Antibody Fv mutations against a YjcQ family protein

The target was a YjcQ family protein from Bacillota: MAKNDYYTVVYYVLSYLYECLKAGQKPKREILDLSTYPEKISDEYLIYIYKNLTNDKYLDGITFVSLPRLGIDKNLEYFKNYEDAVITPKGIEFLQENSLMRKAYDIVKDFKPW

The starting Fv, numbered sequentially along each chain: VH: QVQLQESGPGLVKPSETLSLTCTVSGGSVSYNFQDWGWIRQPPGKGLEWIGSIHVFGFTKYNPSLKSRVTISVDTSKNQFSLKMNSMTAADTAVYYCARVDYGRRRRGSSGRASYFDYWGQGTLVTVSS VL: QSALTQPPSVSGAPGQRVAISCTGSSANIGAGNAVHWYQQLPRTAPKLLIYGNDKRPSGVPDRFSGSQSGTSASLVITGLQPEDEADYFCQSWDDSLDADVFGTGTKVTVL

Computed backbone of the complex, before any changes:
Amino acid sequence: MAKNDYYTVVYYVLSYLYECLKAGQKPKREILDLSTYPEKISDEYLIYIYKNLTNDKYLDGITFVSLPRLGIDKNLEYFKNYEDAVITPKGIEFLQENSLMRKAYDIVKDFKPW
Amino acid sequence: QVQLQESGPGLVKPSETLSLTCTVSGGSVSYNFQDWGWIRQPPGKGLEWIGSIHVFGFTKYNPSLKSRVTISVDTSKNQFSLKMNSMTAADTAVYYCARVDYGRRRRGSSGRASYFDYWGQGTLVTVSS
Amino acid sequence: QSALTQPPSVSGAPGQRVAISCTGSSANIGAGNAVHWYQQLPRTAPKLLIYGNDKRPSGVPDRFSGSQSGTSASLVITGLQPEDEADYFCQSWDDSLDADVFGTGTKVTVL
């Protein structure tokens, strides 16, 4: 299992949000946009990850934006309000019950950003 | 300051099970990005890592001991525990609990960086008939 | 055999410099796994002295320094003091053993 695998990145994001929730602290954008992540994650992959986390109801509080661009066929896509992100009870259950989360933790535990 | 304290019997008979508990104060076993570990030291000898546990129940054991070792965590008491089956005289040692922390690795680097930043005072366990 | 080997003892007079080697392999230090150092005073628990090859925790004097090169690491004590008389252990993860391993230990004697 690699550092850039979907479930490895999911563990990193959800476990951070869980710490923020328990501590009563707002999450930091630079952690959630993966600026501190051990490998570079493309903007397209980052959007894919957050779309799935939202659709699977593992997190709430962030807003997907898709805007037309003048003279460009592709929309500008991004998420905003990262400081409002919160892990859901479904996300907490996933962190603790999924066997891939043990492997994910073992990969990223040496690269904690906080 | 985080403090760790081992408790349990100092004498164990051969073939029986060792059971030790580490009580954590000034910190929490519930923090997601630290582990809790057990290390032992036979008298006059070096240190041997036994294993570590994360609050979600993710364990890692020294493969040389894995078949006899169980580590558990009790968040309600802020404690973690060691059980070691089939004790022999070779298992006589000072047993330490410790907090496991991790260094921040640079992007693009590899390798493990786990270290033991706070230790209990240790408890001597003698295995004797 | 031990995955991390240290000299059994080193000695120096007060104010002198001593160095303690930690010799590993491609499975541990040579794999890029960080080296950490512990001081164990007589009849006490080990205490973290250096982590991440060269970083000092708060409260550790700057006369203690660590370094790593290739498959080996070194702890250097400058301005040696009588209270530095202790056992010193290196530690790293070993990829082959799938375990944290400690060095064989070095007794520092202050003459």
């Amino acid at each position: 299992m690699a550092k850039n695998d979907y479930y490895t990145v999911v563990y990193y994001v959800l476990s951070y949000l869980y710490e923020c929730l328990k501590a009563g602290q707002k999450p930091k954008r630079e952690i959630l946009d993966l600026s501190t992540y051990p490998e570079k994650i493309s903007d397209e992959y980052l959007i894919y990850i957050y779309k799935n986390l939202t659709n699977d109801k593992y997190l709430d509080g962030i807003t997907f934006v898709s805007l037309p661009r003048l003279g460009i066929d592709k929309n500008l896509e991004y998420f905003k309000n990262y400081e409002d992100a919160v892990i859901t009870p479904k996300g907490i259950e996933f962190l603790q019950e999924n066997s891939l989360m043990r492997k994910a933790y073992d990969i990223v535990k040496d690269f904690k950003p906080w | 300051q985080v403090q760790l304290q081992e408790s349990g019997p100092g004498l164990v008979k051969p073939s029986e099970t060792l059971s030790l508990t580490c009580t954590v104060s000034g910190g929490s076993v519930s923090y997601n990005f630290q582990d809790w570990g057990w290390i032992r030291q036979p008298p006059g000898k070096g240190l041997e890592w036994i294993g570590s546990i994360h609050v979600f129940g993710f364990t890692k054991y020294n493969p040389s001991l894995k078949s006899r070792v169980t580590i558990s965590v009790d968040t309600s008491k802020n404690q973690f525990s060691l059980k070691m089956n089939s004790m022999t005289a070779a298992d006589t040692a000072v047993y330490y609990c410790a907090r496991v922390d991790y260094g921040r690795r640079r992007r693009g680097s590899s390798g493990r960086a786990s270290y033991f930043d706070y230790w209990g005072q240790g408890t001597l366990v003698t295995v004797s008939s | 055999q031990s995955a991390l080997t240290q000299p059994p003892s080193v000695s120096g007079a007060p104010g002198q410099r001593v160095a303690i080697s930690c010799t590993g392999s491609s499975a541990n230090i040579g794999a890029g796994n960080a080296v950490h150092w512990y001081q164990q005073l007589p009849r006490t628990a080990p205490k973290l002295l250096i982590y991440g090859n060269d970083k000092r925790p708060s409260g550790v004097p700057d006369r203690f320094s660590g370094s790593q090169s290739g498959t080996s690491a070194s702890l250097v004590i400058t301005g040696l003091q009588p209270e530095d008389e202790a056992d010193y252990f290196c530690q790293s993860w070993d990829d082959s053993l799938d375990a944290d391993v400690f060095g064989t230990g070095t007794k520092v004697t202050v003459l």

Nothing here was measured, and all structures and outcomes are computational predictions.

The first trial made VH Y102N in CDR-H3, and this variant was predicted to underperform the baseline, which was the starting design. The tyrosine had rested against the target's K109 and D110, whereas with asparagine the binding arrangement was uncertain. A ring can cover the hydrocarbon stem of a lysine, and a short amide probably offered too little surface for that.

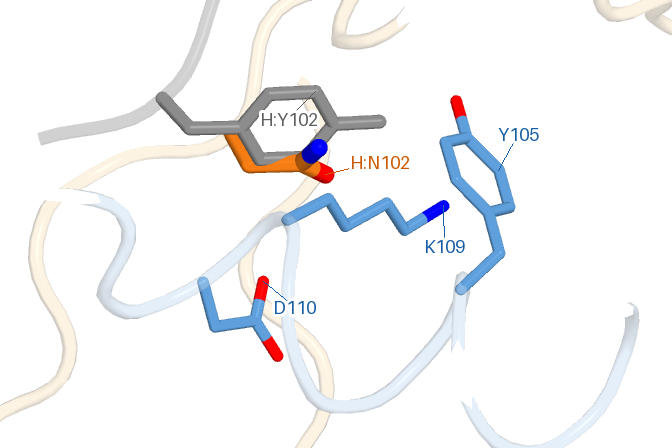
VH Y102N near target Y105, K109 and D110, with the old side chain gray, the new one orange and target residues blue. The close-ups each come from a single predicted structure, whose polar contacts are dashed; the description keeps to bonds found in a majority of the models.

Given VH Y102A, the Fv was expected to fall short of the baseline. Again no reliable placement emerged. With both a small polar and a small nonpolar replacement faring worse, the likely requirement was tyrosine's size and reach toward target K109 and D110. The tyrosine stayed.

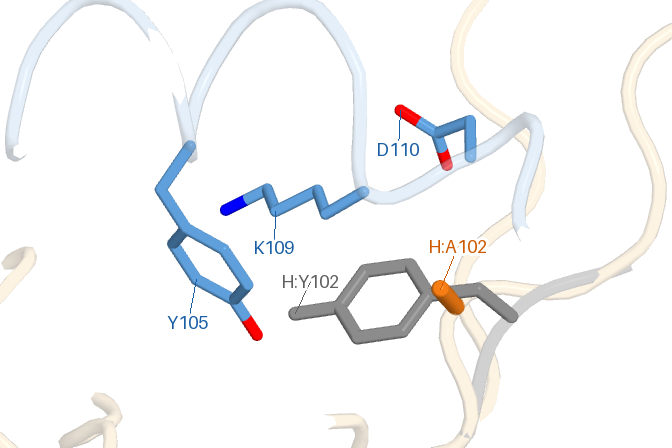
VH Y102A laid onto the earlier design's pose, with target Y105, K109 and D110.

With VH F56N in place in CDR-H2, the binder underperformed the baseline in the prediction. Phenylalanine had nestled against target Y18, L95 and Q96, a patch with plenty of nonpolar surface. The variant's contacts could not be assigned with confidence, but a smaller side chain that prefers water would plausibly cover that patch poorly.

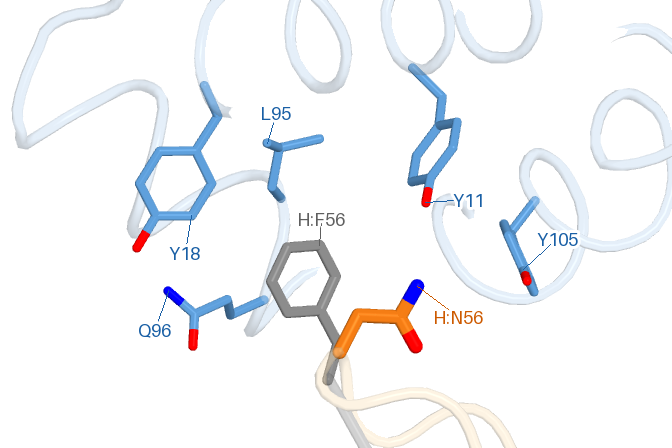
VH F56N laid onto the earlier design's pose, with target Y11, Y18, L95, Q96 and Y105.

When VH F56L went in, predicted affinity for the target fell, and the binding geometry was again unsettled. Leucine is hydrophobic too, so greasiness alone did not seem to be enough. Both results at this position suggested that the patch suited a broad, flat ring, and phenylalanine was retained.

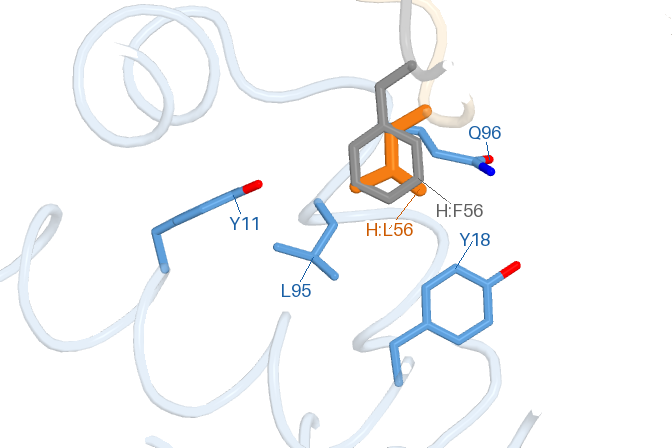
VH F56L with target Y11, Y18, L95 and Q96.

The VH S110Y variant, in CDR-H3, was modelled as performing better than the baseline. Serine had no consistent partner, while tyrosine reached target P38, and aromatic rings often sit well against proline. Elsewhere, VH F33 picked up target Y105, VH Y102 traded its contact with target D110 for a hydrogen bond to K109, and the VH G103 backbone bonded to target K112. The salt bridge from VH D101 to target K112 disappeared, as did a hydrogen bond from VH R107 to the target's S35 backbone. The gain may therefore have come from the loop resettling as well as from the new ring. This became the baseline.

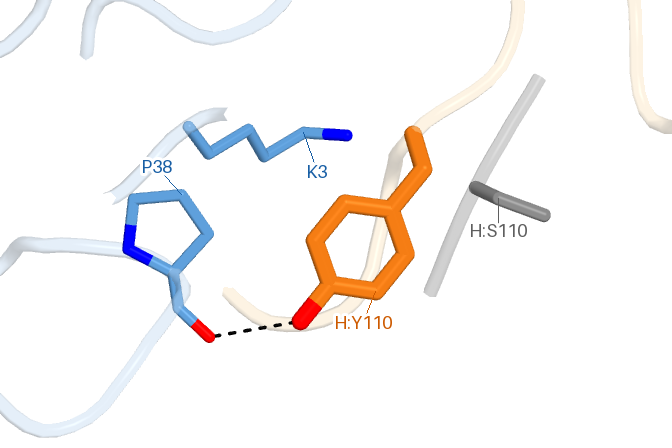
VH S110Y with target K3 and P38.

The next trial introduced VH N32L in CDR-H1, which was predicted to outperform that baseline. Asparagine had formed hydrogen bonds in the starting design, but by now it only grazed the target. Leucine settled against target S15, Y18 and E19, with a backbone hydrogen bond to E19. It probably suited the ring of Y18 and the stem of E19 better than a loosely engaged amide did. The VH D101 salt bridge returned and the VH S109 backbone bonded to target K3, while VH F33 left target Y11 and Y105 and VH Y102 lost its hydrogen bond. The mutation was carried forward.

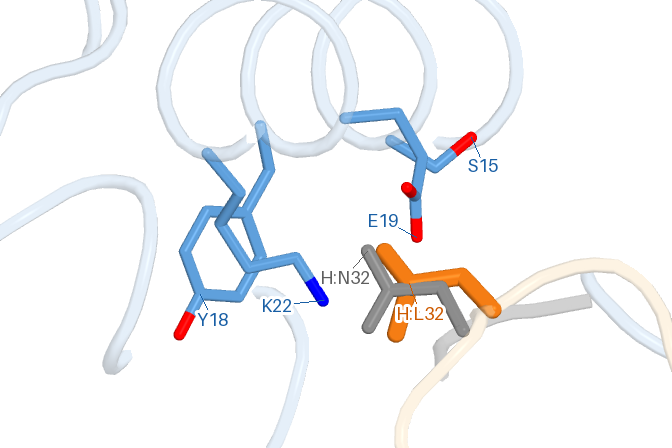
VH N32L with target S15, Y18, E19 and K22.

Given VH F58L in CDR-H2, the Fv was expected to fall far short of the baseline. The phenylalanine had lain across target M101, R102 and Y105, and methionine, arginine and tyrosine are all good partners for an aromatic ring. The leucine variant could not be positioned reliably, so the explanation is an inference: a smaller, branched side chain probably could not span that surface.

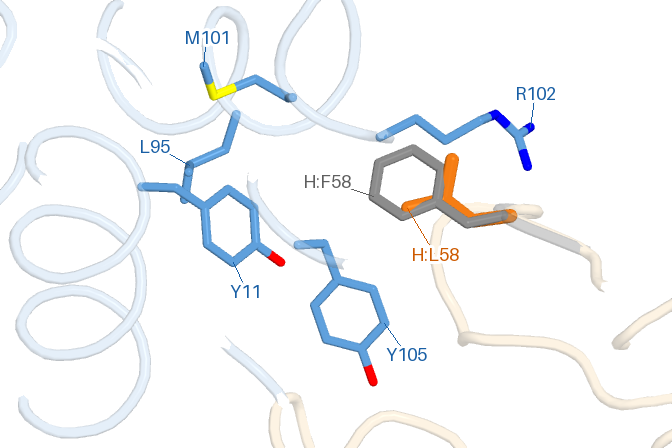
VH F58L laid onto the earlier design's pose, with target Y11, L95, M101, R102 and Y105.

With VH R105Q in place in CDR-H3, the binder roughly matched the baseline in predicted binding. Arginine had leaned on target F111, and glutamine kept that contact while also touching D110. The bond from VH S109 to target K3 was lost. The positive charge seemed dispensable, perhaps because either side chain could lay its stem against F111. The baseline kept arginine.

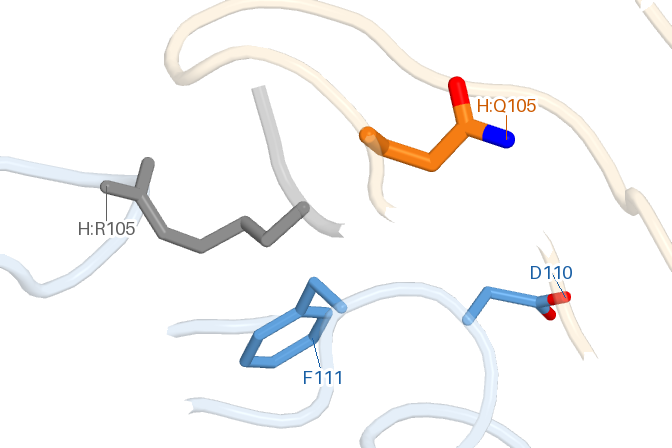
VH R105Q with target D110 and F111, the old binder laid onto the new pose.

When VH F58Q went in, predicted affinity dropped sharply, leaving no trustworthy picture of the complex. Glutamine can form hydrogen bonds, but it has no ring to set against target M101, R102 and Y105. Together with the leucine result, this pointed to a strong preference for phenylalanine's aromatic face, and the position stayed unchanged.

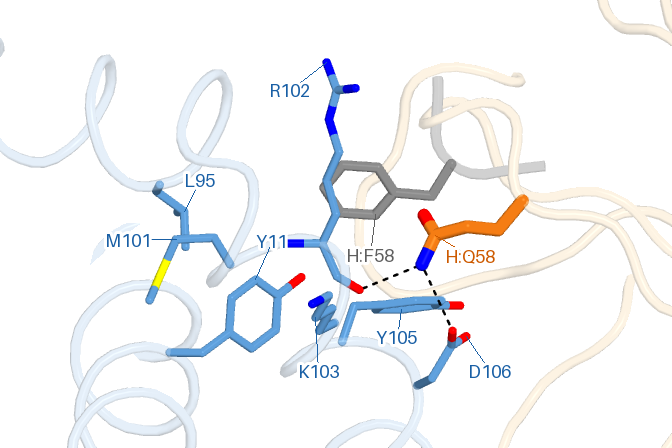
VH F58Q with target Y11, L95, M101, R102, K103, Y105 and D106.

The VH F33Y variant, in CDR-H1, was computed to perform on par with the baseline. Phenylalanine had sat among target S15, E19, K112 and W114. Tyrosine swapped the E19 contact for V108 and added a hydrogen bond to S15 and a backbone bond to K112. Polar groups must shed water to bond at an interface, which may explain why these additions brought no net gain. The mutation was not kept.

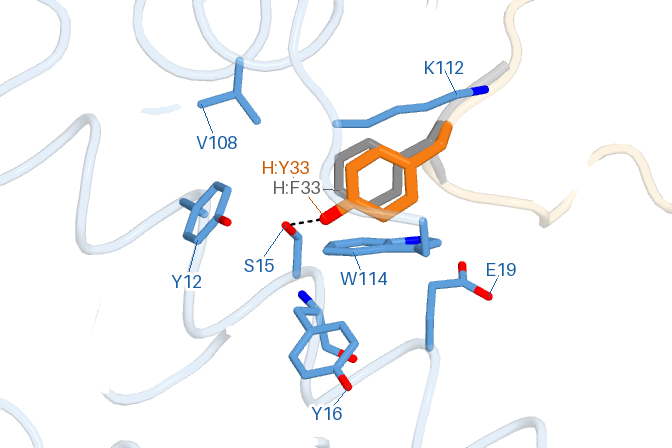
VH F33Y with target Y12, S15, Y16, E19, V108, K112 and W114.

The following trial made VH S114G in CDR-H3, and the variant was predicted to outperform the baseline by a wide margin. Serine and glycine both merely brushed target D110, so direct contact did not explain it. Elsewhere, VH K60 gained a salt bridge to target D106, and the hydrogen bonds from VH Y102 to target K109 and from the VH G103 backbone to target K112 returned. VH F56 lost target Y18, VH D101 lost its salt bridge, and the VH S109 bond to target K3 went too. Glycine allows backbone angles that other residues resist, and it may have let the loop and its neighbors seat better. This became the baseline.

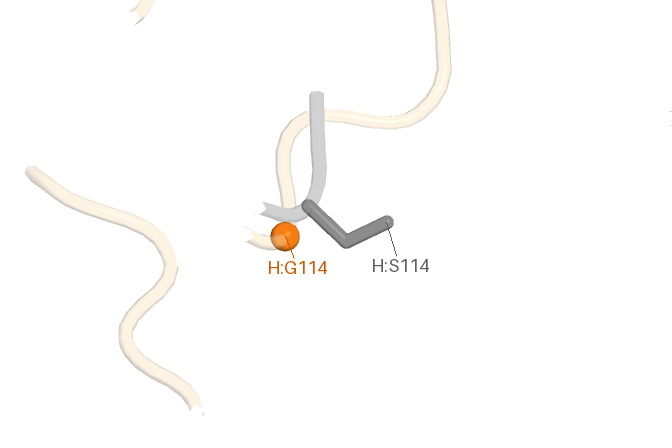
VH S114G, with no target residue close enough to be drawn.

Given VH G114A, the Fv was expected to fall well short of the new baseline. Alanine likewise hardly met target D110. The salt bridge from VH K60 to target D106 vanished, although VH F56 regained target Y18, VH R104 bonded to the target's P113 backbone and VH R107 reached target Y37. Serine and alanine both have a beta carbon, so even a small side chain here seemed to hinder the favored loop shape. Glycine stayed.

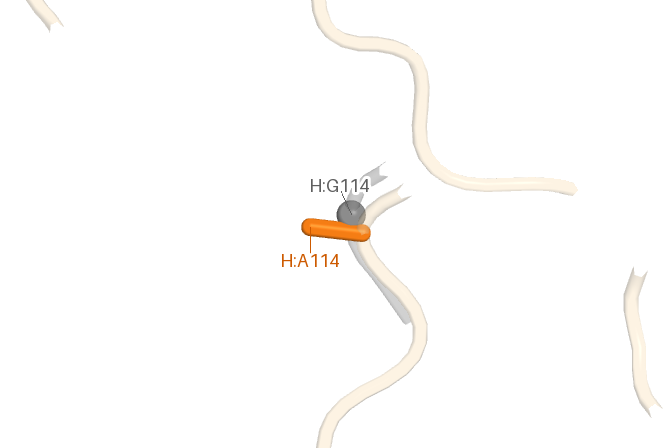
VH G114A, with no target residue near enough to appear.

With VH F33H in place, the binder was predicted to bind about as well as the baseline. Histidine preserved the contacts with target S15, E19, K112 and W114 and added a hydrogen bond to W114. As with tyrosine, the site appeared to accept another ring without rewarding extra polarity, and phenylalanine remained.

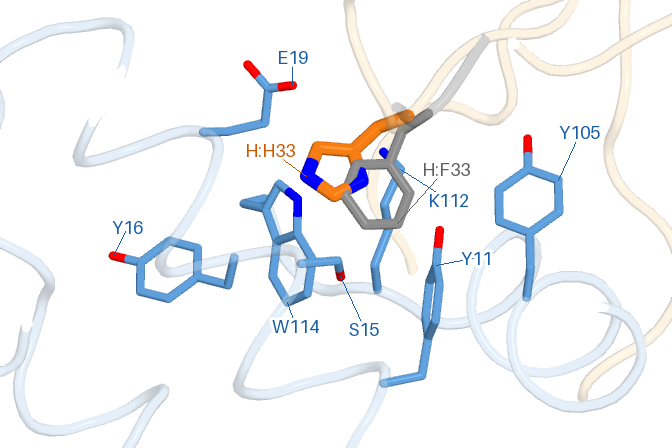
VH F33H with target Y11, S15, Y16, E19, Y105, K112 and W114.

When VH Y31W went into CDR-H1, modelled affinity fell. Tyrosine had rested on target E19, whereas tryptophan lay against K22, and neighboring VH L32 lost its backbone hydrogen bond to E19. VH F33 gained contacts with target Y105, V108 and K109, evidently without compensating. The bulkier ring may have nudged the loop off E19, and the mutation was dropped.

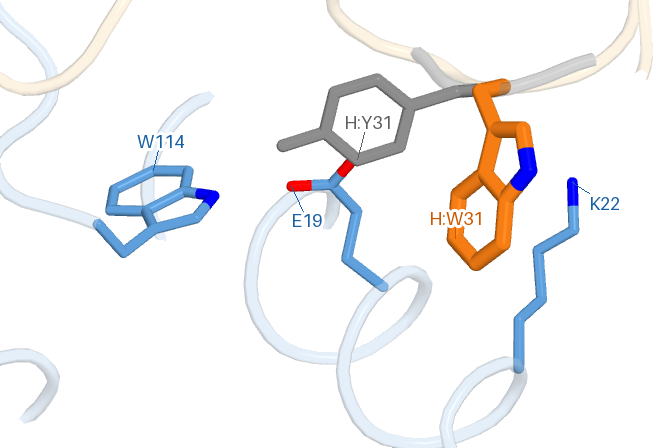
VH Y31W with target E19, K22 and W114.

The best design overall carried VH N32L, S110Y and S114G, with VL unchanged, and was predicted to bind far better than the start: VH: QVQLQESGPGLVKPSETLSLTCTVSGGSVSYLFQDWGWIRQPPGKGLEWIGSIHVFGFTKYNPSLKSRVTISVDTSKNQFSLKMNSMTAADTAVYYCARVDYGRRRRGSYGRAGYFDYWGQGTLVTVSS VL: QSALTQPPSVSGAPGQRVAISCTGSSANIGAGNAVHWYQQLPRTAPKLLIYGNDKRPSGVPDRFSGSQSGTSASLVITGLQPEDEADYFCQSWDDSLDADVFGTGTKVTVL

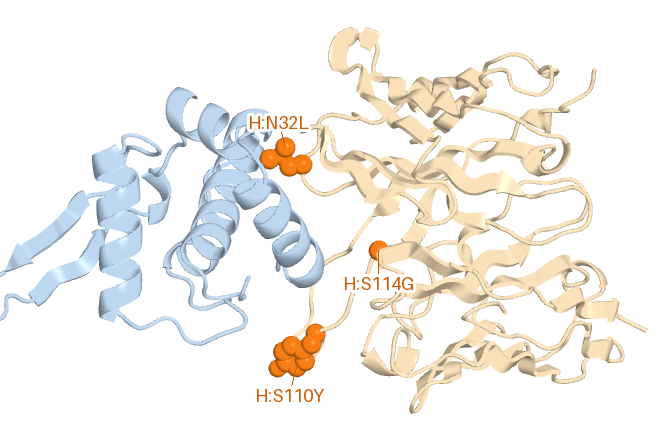
The whole final complex, with the target pale blue, the binder pale orange and side chains that differ from the start as orange spheres.

For this target, the predictions favored an interface carried by VH and rich in aromatic rings. VH F58 against target M101, R102 and Y105 was especially sensitive, and VH F56 against target L95 and Q96 and VH Y102 against target K109 also needed their rings. The patch around target S15, Y18 and E19 favored leucine at VH 32, with tyrosine beside it at VH 31. VH 33 accepted phenylalanine, tyrosine or histidine, and VH 105 accepted arginine or glutamine. In CDR-H3, the predictions strongly favored glycine at VH 114. They also favored tyrosine at VH 110, although its contact with target P38 did not persist in the final model.

Complementary charges completed the modelled interface, with VH D35 pairing with target K109, VH K60 with target D106, and VH R112 with target D106 and D110, though these binder residues were never mutated. The predictions argued against smaller, nonaromatic residues at VH 56, 58 and 102, tryptophan at VH 31, and even a small side chain at VH 114.